# Editing a nanobody against a dinitrogenase cofactor biosynthesis protein

The target is a dinitrogenase iron-molybdenum cofactor biosynthesis domain-containing protein from a Deltaproteobacteria bacterium.

Target sequence: MGLSPRVSLWHALCSLQGVKVAIPLYRGRVAPRLAFAKEALIATVRGGKVLEKEQIDLSSLSPLEIPRALAEQGVTVLIGGGIEPLLGRMLRAHNIEVIWGIIGEVDDVLSLYLSNGLRVGMGPCPKGRRRWRRPP

Starting nanobody, numbered sequentially: DVQLQESGGGLVQAGGSLRLSCAASGSISSFLITGWWRQAPGKEREFVARIYDDGDTSLADSVKGRFTISIDSAENTLALQMNRLKPEDTAVYYCFAFNDNEYWGQGTQVTVSS

Co-folded model of the target and the binder:
Amino acid sequence: MGLSPRVSLWHALCSLQGVKVAIPLYRGRVAPRLAFAKEALIATVRGGKVLEKEQIDLSSLSPLEIPRALAEQGVTVLIGGGIEPLLGRMLRAHNIEVIWGIIGEVDDVLSLYLSNGLRVGMGPCPKGRRRWRRPP
Amino acid sequence: DVQLQESGGGLVQAGGSLRLSCAASGSISSFLITGWWRQAPGKEREFVARIYDDGDTSLADSVKGRFTISIDSAENTLALQMNRLKPEDTAVYYCFAFNDNEYWGQGTQVTVSS
């Protein structure tokens, strides 16, 4: 009786590790264009709580290098402002969900995401995020 | 169909200066980002400097204080002023532009002798 370890292992890893959310930044706010991001906040979120935050430097990358760099960090969700079409396609090709059209300070945006993530109830690896309303 | 052409490379002694220029087939100011990357033999390409369409700039830590990036609107060129050059600045320097796709020049050799 063989196990189906790929499905079980993936679900277990998502539950233990949480979801990594990237928020690209430009001048301290959500980057208005992904290509302009000089850094990104990477938040590991589980059960509506932030388990870990780190900031990574994107300023040494060309724009087309950004999706791969985020994927290599284990990012599965990106919350951004304007997303250039090719970058968006590359993010999706790396299985990164994109929530676009977001404006605001990083902490406010993260707090709003955490509230909505818990309400969806999809588990520790949420997919299919709806577009958020922009903060006033 | 964007074409970028670098000029100004060459051989220079350590401590010297060079100015690189990049001409574009269209208006250099029409790009969201323009910049310079470099690649030394046997190494990966690395970022040097960029300028955004709002005039903001970003430079690699290794060249801050020595290199300056600018756009010359009258000549329709992107420029890189390189001062106090070091042997480790030896590389092929590539002009770069972005507005949804990336465009790269063919490169110009900079060699800094000790």

All structures and outcomes here are computed predictions, with no experiment behind them.

## Mutant 1

Combining R50W, D54L and D100E in the binder is expected to lower affinity sharply. In the parent, CDR2's Arg50 hydrogen-bonds to the target backbone at Ser59 and Leu61, while Asp54 engages target Tyr26 and Arg27. CDR3's Asp100 bonds to the backbone of target Leu86. The mutant has no reliable pose, perhaps because so many polar contacts are disturbed together.

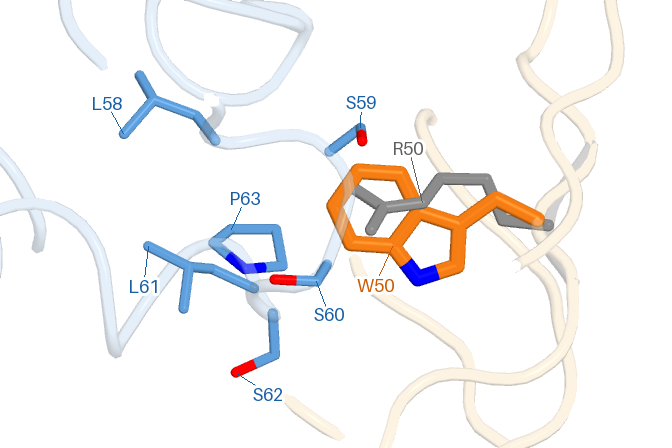
R50W laid onto the parent's pose near target Ser59 and Leu61, with the old side chain gray, the new orange and target residues blue. Each close-up shows one of several predicted models, with close polar atoms joined by dashes; a bond that most other predictions lack is treated as absent in the text.

## Mutant 2

With L32D and F98H, the binder appears in the model to bind far less tightly. The parent's Leu32, in CDR1, rests against target Arg33 and Phe36; its Phe98, in CDR3, covers target Ala35, Pro63 and Glu84. Polar replacements probably suit these largely nonpolar contacts poorly, and no dependable complex emerges.

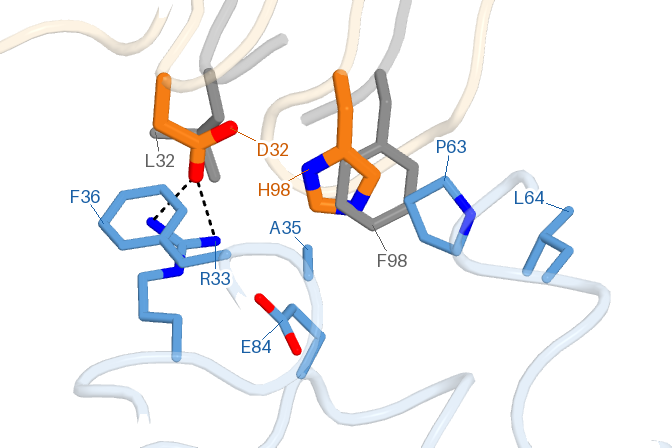
F98H and L32D near target Arg33, Ala35, Phe36 and Pro63.

## Mutant 3

Under D100P, N101P and E102R, predicted affinity moves steeply downward. The parent's Glu102 hydrogen-bonds to target Ser62 and the Leu64 backbone, at the start of a helix, where negative charge is generally welcome. Reversing that charge and stiffening CDR3 with prolines plausibly dislodges the loop. The binder docks differently, with Arg102 pairing with target Asp108 and Pro100 against target Ile103 and Gly104.

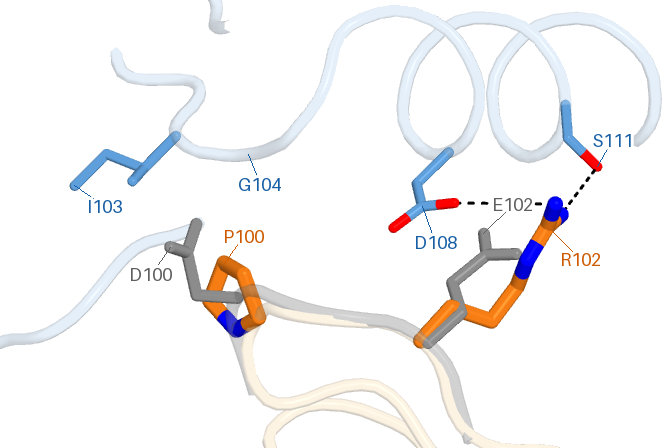
E102R and D100P near target Ile103, Gly104 and Asp108, with the parent laid onto the new pose.

## Mutant 4

One would expect the L32N, R50H, E102M variant to bind much more weakly than the parent. In the binder, His50 lacks arginine's reach toward the target backbone, Met102 lacks glutamate's hydrogen-bonding oxygens, and Asn32 makes a packing position polar. The placement is too uncertain to show which matters most.

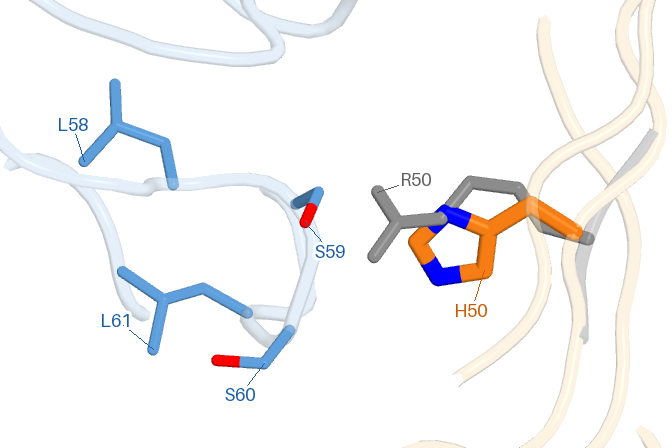
R50H laid onto the parent's pose beside target Ser59 and Leu61.

## Mutant 5

Honestly, the D54A, F98Y, D100W mutant looks like a long step backward in the predictions. Binder Ala54 gives up the bonds to target Tyr26 and Arg27, and neighboring Asp56 loses its salt bridge to target Lys38. In CDR3, Tyr98 keeps target Ala35 and Pro63 but not Glu84, while Trp100 touches target Pro85 without bonding to Leu86. The larger rings apparently do not repay the lost contacts.

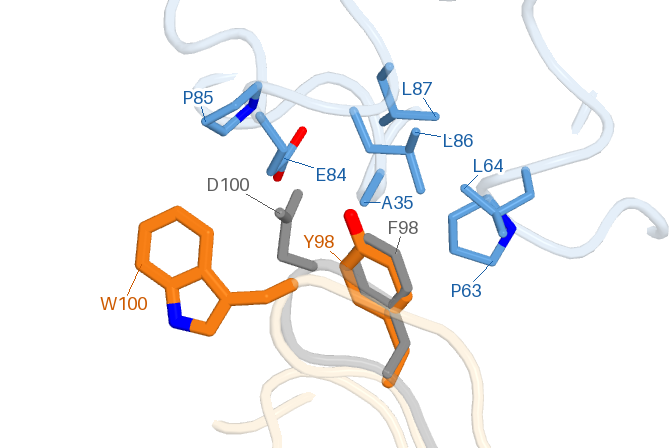
F98Y and D100W near target Ala35, Pro63, Glu84 and Pro85.

## Mutant 6

Together, L32N, R50M and F98M in the binder are expected to lower affinity greatly. Methionine cannot reproduce binder Arg50's hydrogen bonds or Phe98's flat face, and asparagine is more polar than Leu32. All three CDR loops change, and the model cannot settle on a pose.

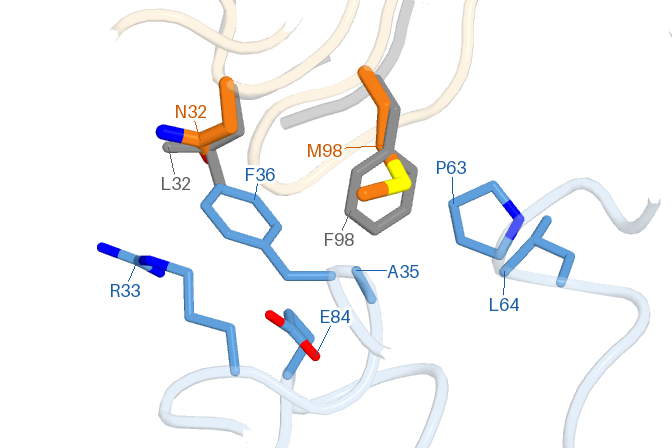
F98M and L32N laid onto the parent's pose near target Arg33, Phe36 and Pro63.

## Mutant 7

With F98Y, D100Y and E102I, the binder appears, by computation, to bind much less tightly. CDR3 loses the two acids that bond to the target backbone at Leu86 and Leu64. No trustworthy pose results, suggesting that hydrophobic bulk is a poor substitute here.

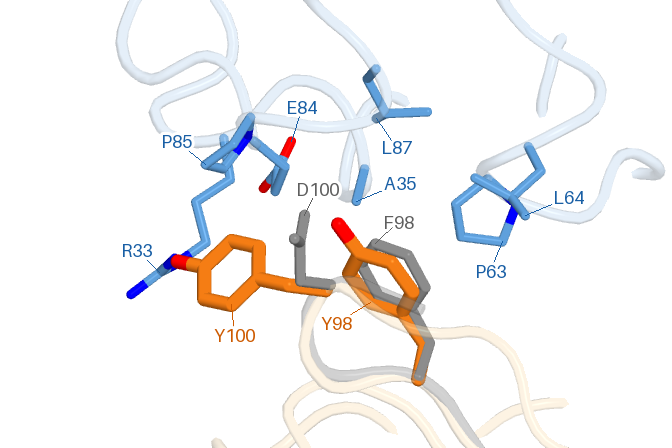
F98Y and D100Y laid onto the parent's pose near target Pro63, Glu84 and Pro85.

## Mutant 8

Under D53S, D54N and F96L, predicted affinity moves upward. Binder Ser53, like the aspartate before it, only grazes target Phe36. Asn54 keeps the hydrogen bond to target Tyr26 but gives up the Arg27 salt bridge. In CDR3, the smaller Leu96 retains target Pro63 and releases Ser62, while Phe98 now reaches target Leu87. Binder Leu32 and Asp56 lose packing against target Phe36 and Arg27, respectively.

Less crowded negative charge in CDR2, or a better-seated CDR3, could explain the gain. This mutant becomes the parent.

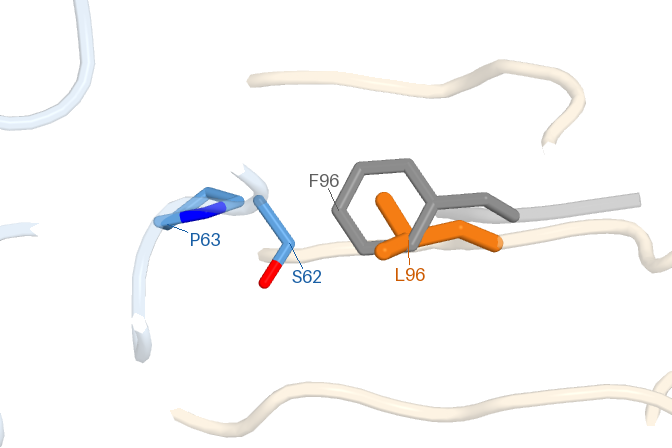
F96L beside target Ser62 and Pro63.

## Mutant 9

One would expect the L96W, D100N variant to bind far more weakly than its parent. Binder Trp96 still meets target Pro63, and Asn100 bonds to the backbone of target Leu86, which the parent's Asp100 only brushes. However, binder Phe98 shifts from target Leu87 to Leu64, and Glu102 loses its bond to the Leu64 backbone. The bulky indole may displace its neighbors.

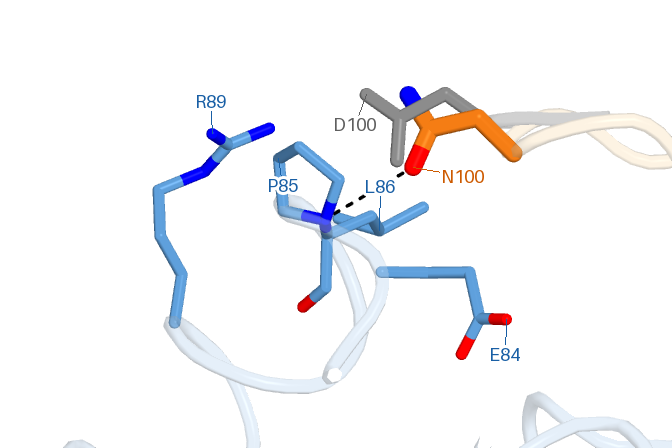
D100N near target Pro85 and Leu86.

## Mutant 10

Honestly, the D100A, E102S mutant looks like a major predicted setback, with no convincing pose. The parent's Asp100 has little target contact to lose, whereas its Glu102 grips target Ser62 and Leu64. Serine's short reach is therefore the likelier cause, although the edits are not tested separately.

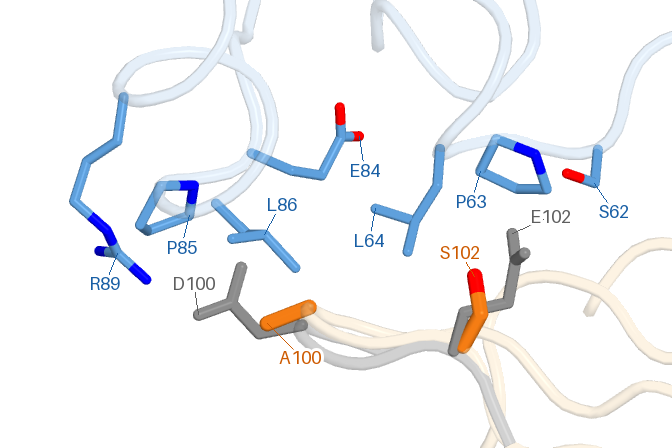
E102S and D100A laid onto the parent's pose near target Ser62, Leu64 and Leu86.

## Mutant 11

Making Y52L, N54R and T57V in the binder is expected to lower affinity. In CDR2, Leu52 packs against target Tyr26 and Phe36, where tyrosine met Phe36 and Lys38. Arg54 loses the Tyr26 hydrogen bond and only skims target Pro32, while position 57 stays marginal. Binder Arg50 also loses its bond to target Leu61. These losses may outweigh a new contact between binder Trp104 and target Ser62.

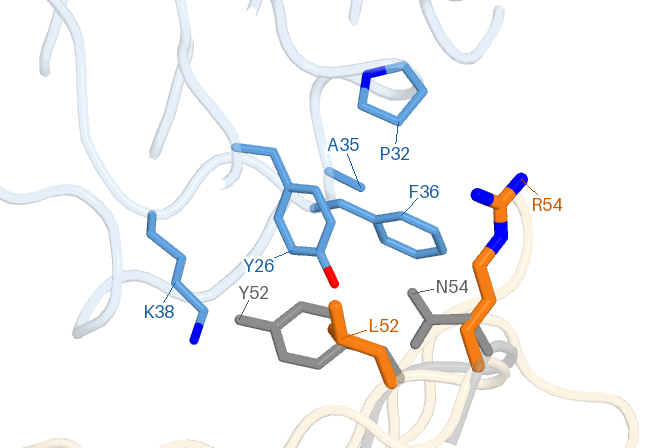
Y52L and N54R near target Tyr26, Pro32, Phe36 and Lys38.

## Mutant 12

With T57N and F98I, the modelled binder appears to bind far less tightly, and its position becomes uncertain. The parent's Thr57 scarcely reaches target Lys38, but its Phe98 spans target Ala35, Pro63, Glu84 and Leu87. Branched isoleucine probably cannot cover that patch, though an effect of Asn57 remains possible.

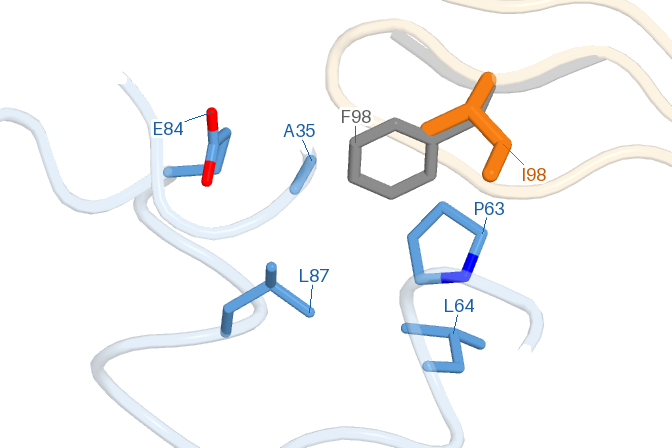
F98I laid onto the parent's pose among target Ala35, Pro63, Glu84 and Leu87.

## Mutant 13

Under Y52F, N54D and E102D, computed affinity falls a long way. Yet binder Phe52 adds packing against target Tyr26, Asp54 restores the salt bridge to target Arg27, and Asp102 keeps glutamate's contacts with target Ser62 and Leu64. The contacts do not explain this loss.

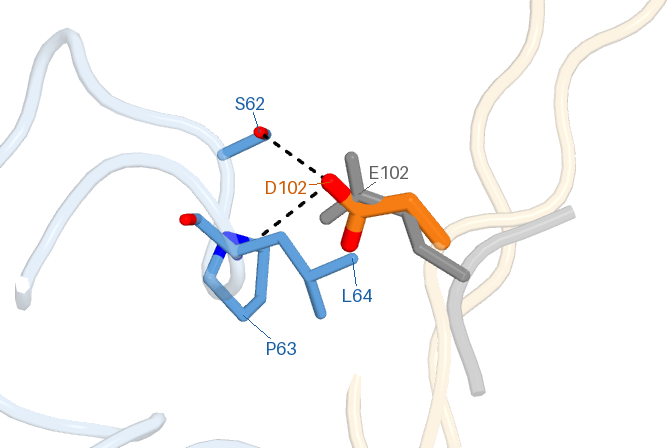
E102D beside target Ser62, Pro63 and Leu64.

## Mutant 14

One would expect the R50K, Y52L variant to bind more tightly than the parent. Binder Lys50 gives up arginine's bond to target Leu61, but keeps the Ser59 backbone bond and packs against that residue. Leu52 again trades target Lys38 for Tyr26 while holding Phe36, a sensible aromatic setting for a hydrophobic side chain.

Y52L also occurs in mutant 11, so its accompanying edits evidently matter. Both edits are carried forward in the new parent.

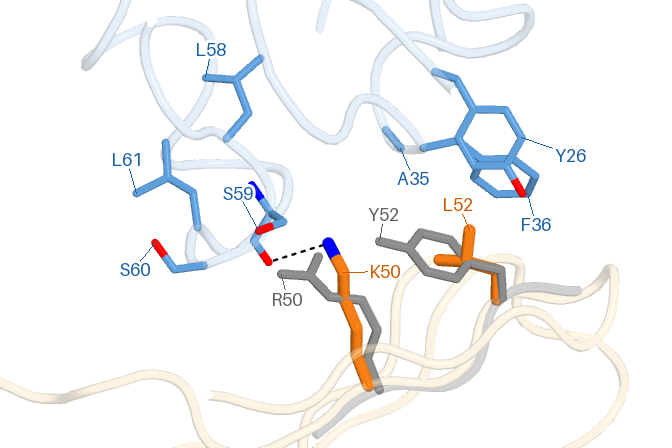
R50K and Y52L near target Tyr26, Phe36 and Ser59.

## Mutant 15

Honestly, the F98M, E102Q mutant looks like a severe step backward in the model. The binder loses the ring against target Ala35, Pro63 and Leu87, along with the charge beside target Ser62 and Leu64. No credible pose remains, hinting that similar size alone is not enough.

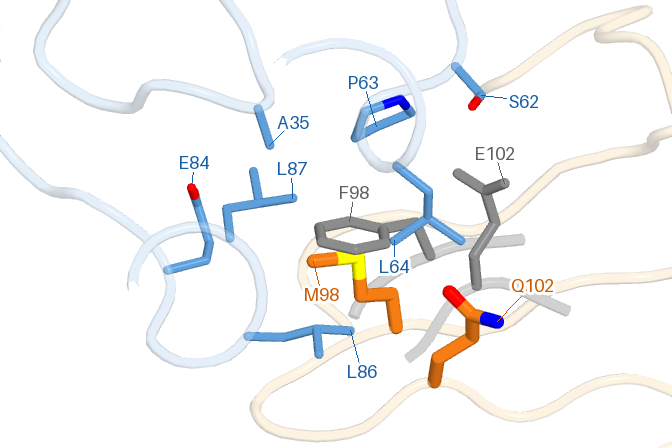
F98M and E102Q near target Ser62, Pro63, Leu64 and Leu87.

## Mutant 16

Introducing L32R, D56S and F98G in the binder is expected to cut affinity drastically. Binder Arg32 brings positive charge toward target Arg33, Ser56 cannot form salt bridges with target Arg27 and Lys38, and Gly98 removes the ring altogether. Any of these could explain why the binder finds no definite placement.

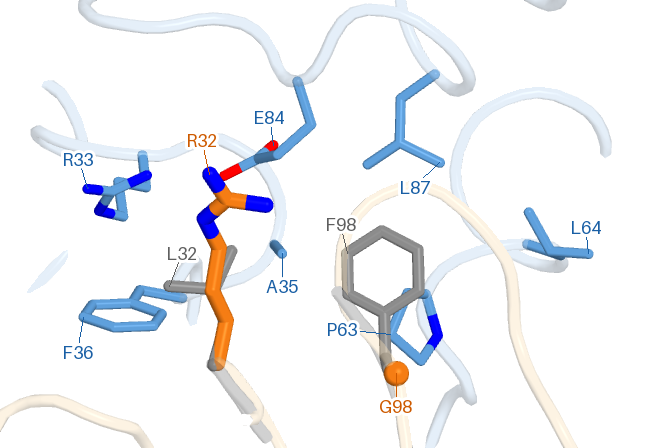
L32R and F98G laid onto the parent's pose near target Arg33, Ala35 and Pro63.

## Mutant 17

With F31L, K50R and E102D, the binder appears to bind much less tightly in the prediction. Position 31 in CDR1 makes no lasting contact either way. The pose shifts: binder Arg50 bonds to the backbone of target Phe36 instead of Ser59, and Phe98 loses target Leu87. Asp102 keeps its partners, but as in mutant 13, its shorter reach may carry a hidden cost.

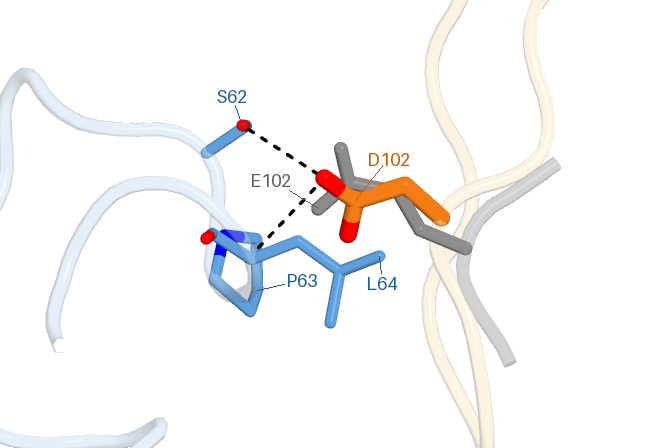
E102D next to target Ser62 and Leu64.

## What this target wants

The best design is mutant 14, which carries R50K, Y52L, D53S, D54N and F96L and has a confidently predicted interface.

Final sequence: DVQLQESGGGLVQAGGSLRLSCAASGSISSFLITGWWRQAPGKEREFVAKILSNGDTSLADSVKGRFTISIDSAENTLALQMNRLKPEDTAVYYCLAFNDNEYWGQGTQVTVSS

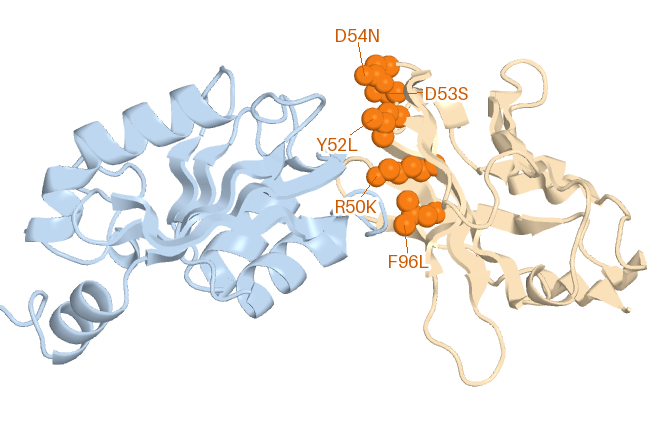
The final complex, with the target pale blue, the binder pale orange and side chains that differ from the start as orange spheres.

In CDR3, the predictions favor Phe98 across target Ala35, Pro63, Glu84 and Leu87, a compact Leu96 on Pro63, and Glu102 at Ser62 and Leu64.

In CDR2, they favor Lys50 at the target's Ser59 backbone, hydrophobic Leu52 against Tyr26 and Phe36, and neutral, polar Asn54 bonding to Tyr26. Acidic Asp56 pairs with target Arg27 and Lys38, and Ser58 also bonds to Lys38.

CDR1's nonpolar Leu32 and Ile33 cover target Arg33, Ala35 and Phe36. Framework Trp37 and Phe47 rest on target Ser62 and Ser60, while Arg45 pairs with target Glu65.

The predictions argue against replacing binder Phe98, Glu102 or even the peripheral Asp100, making position 32 polar, or putting tryptophan at 50 or 96. Because every mutant combines edits, these preferences remain inferences about individual positions.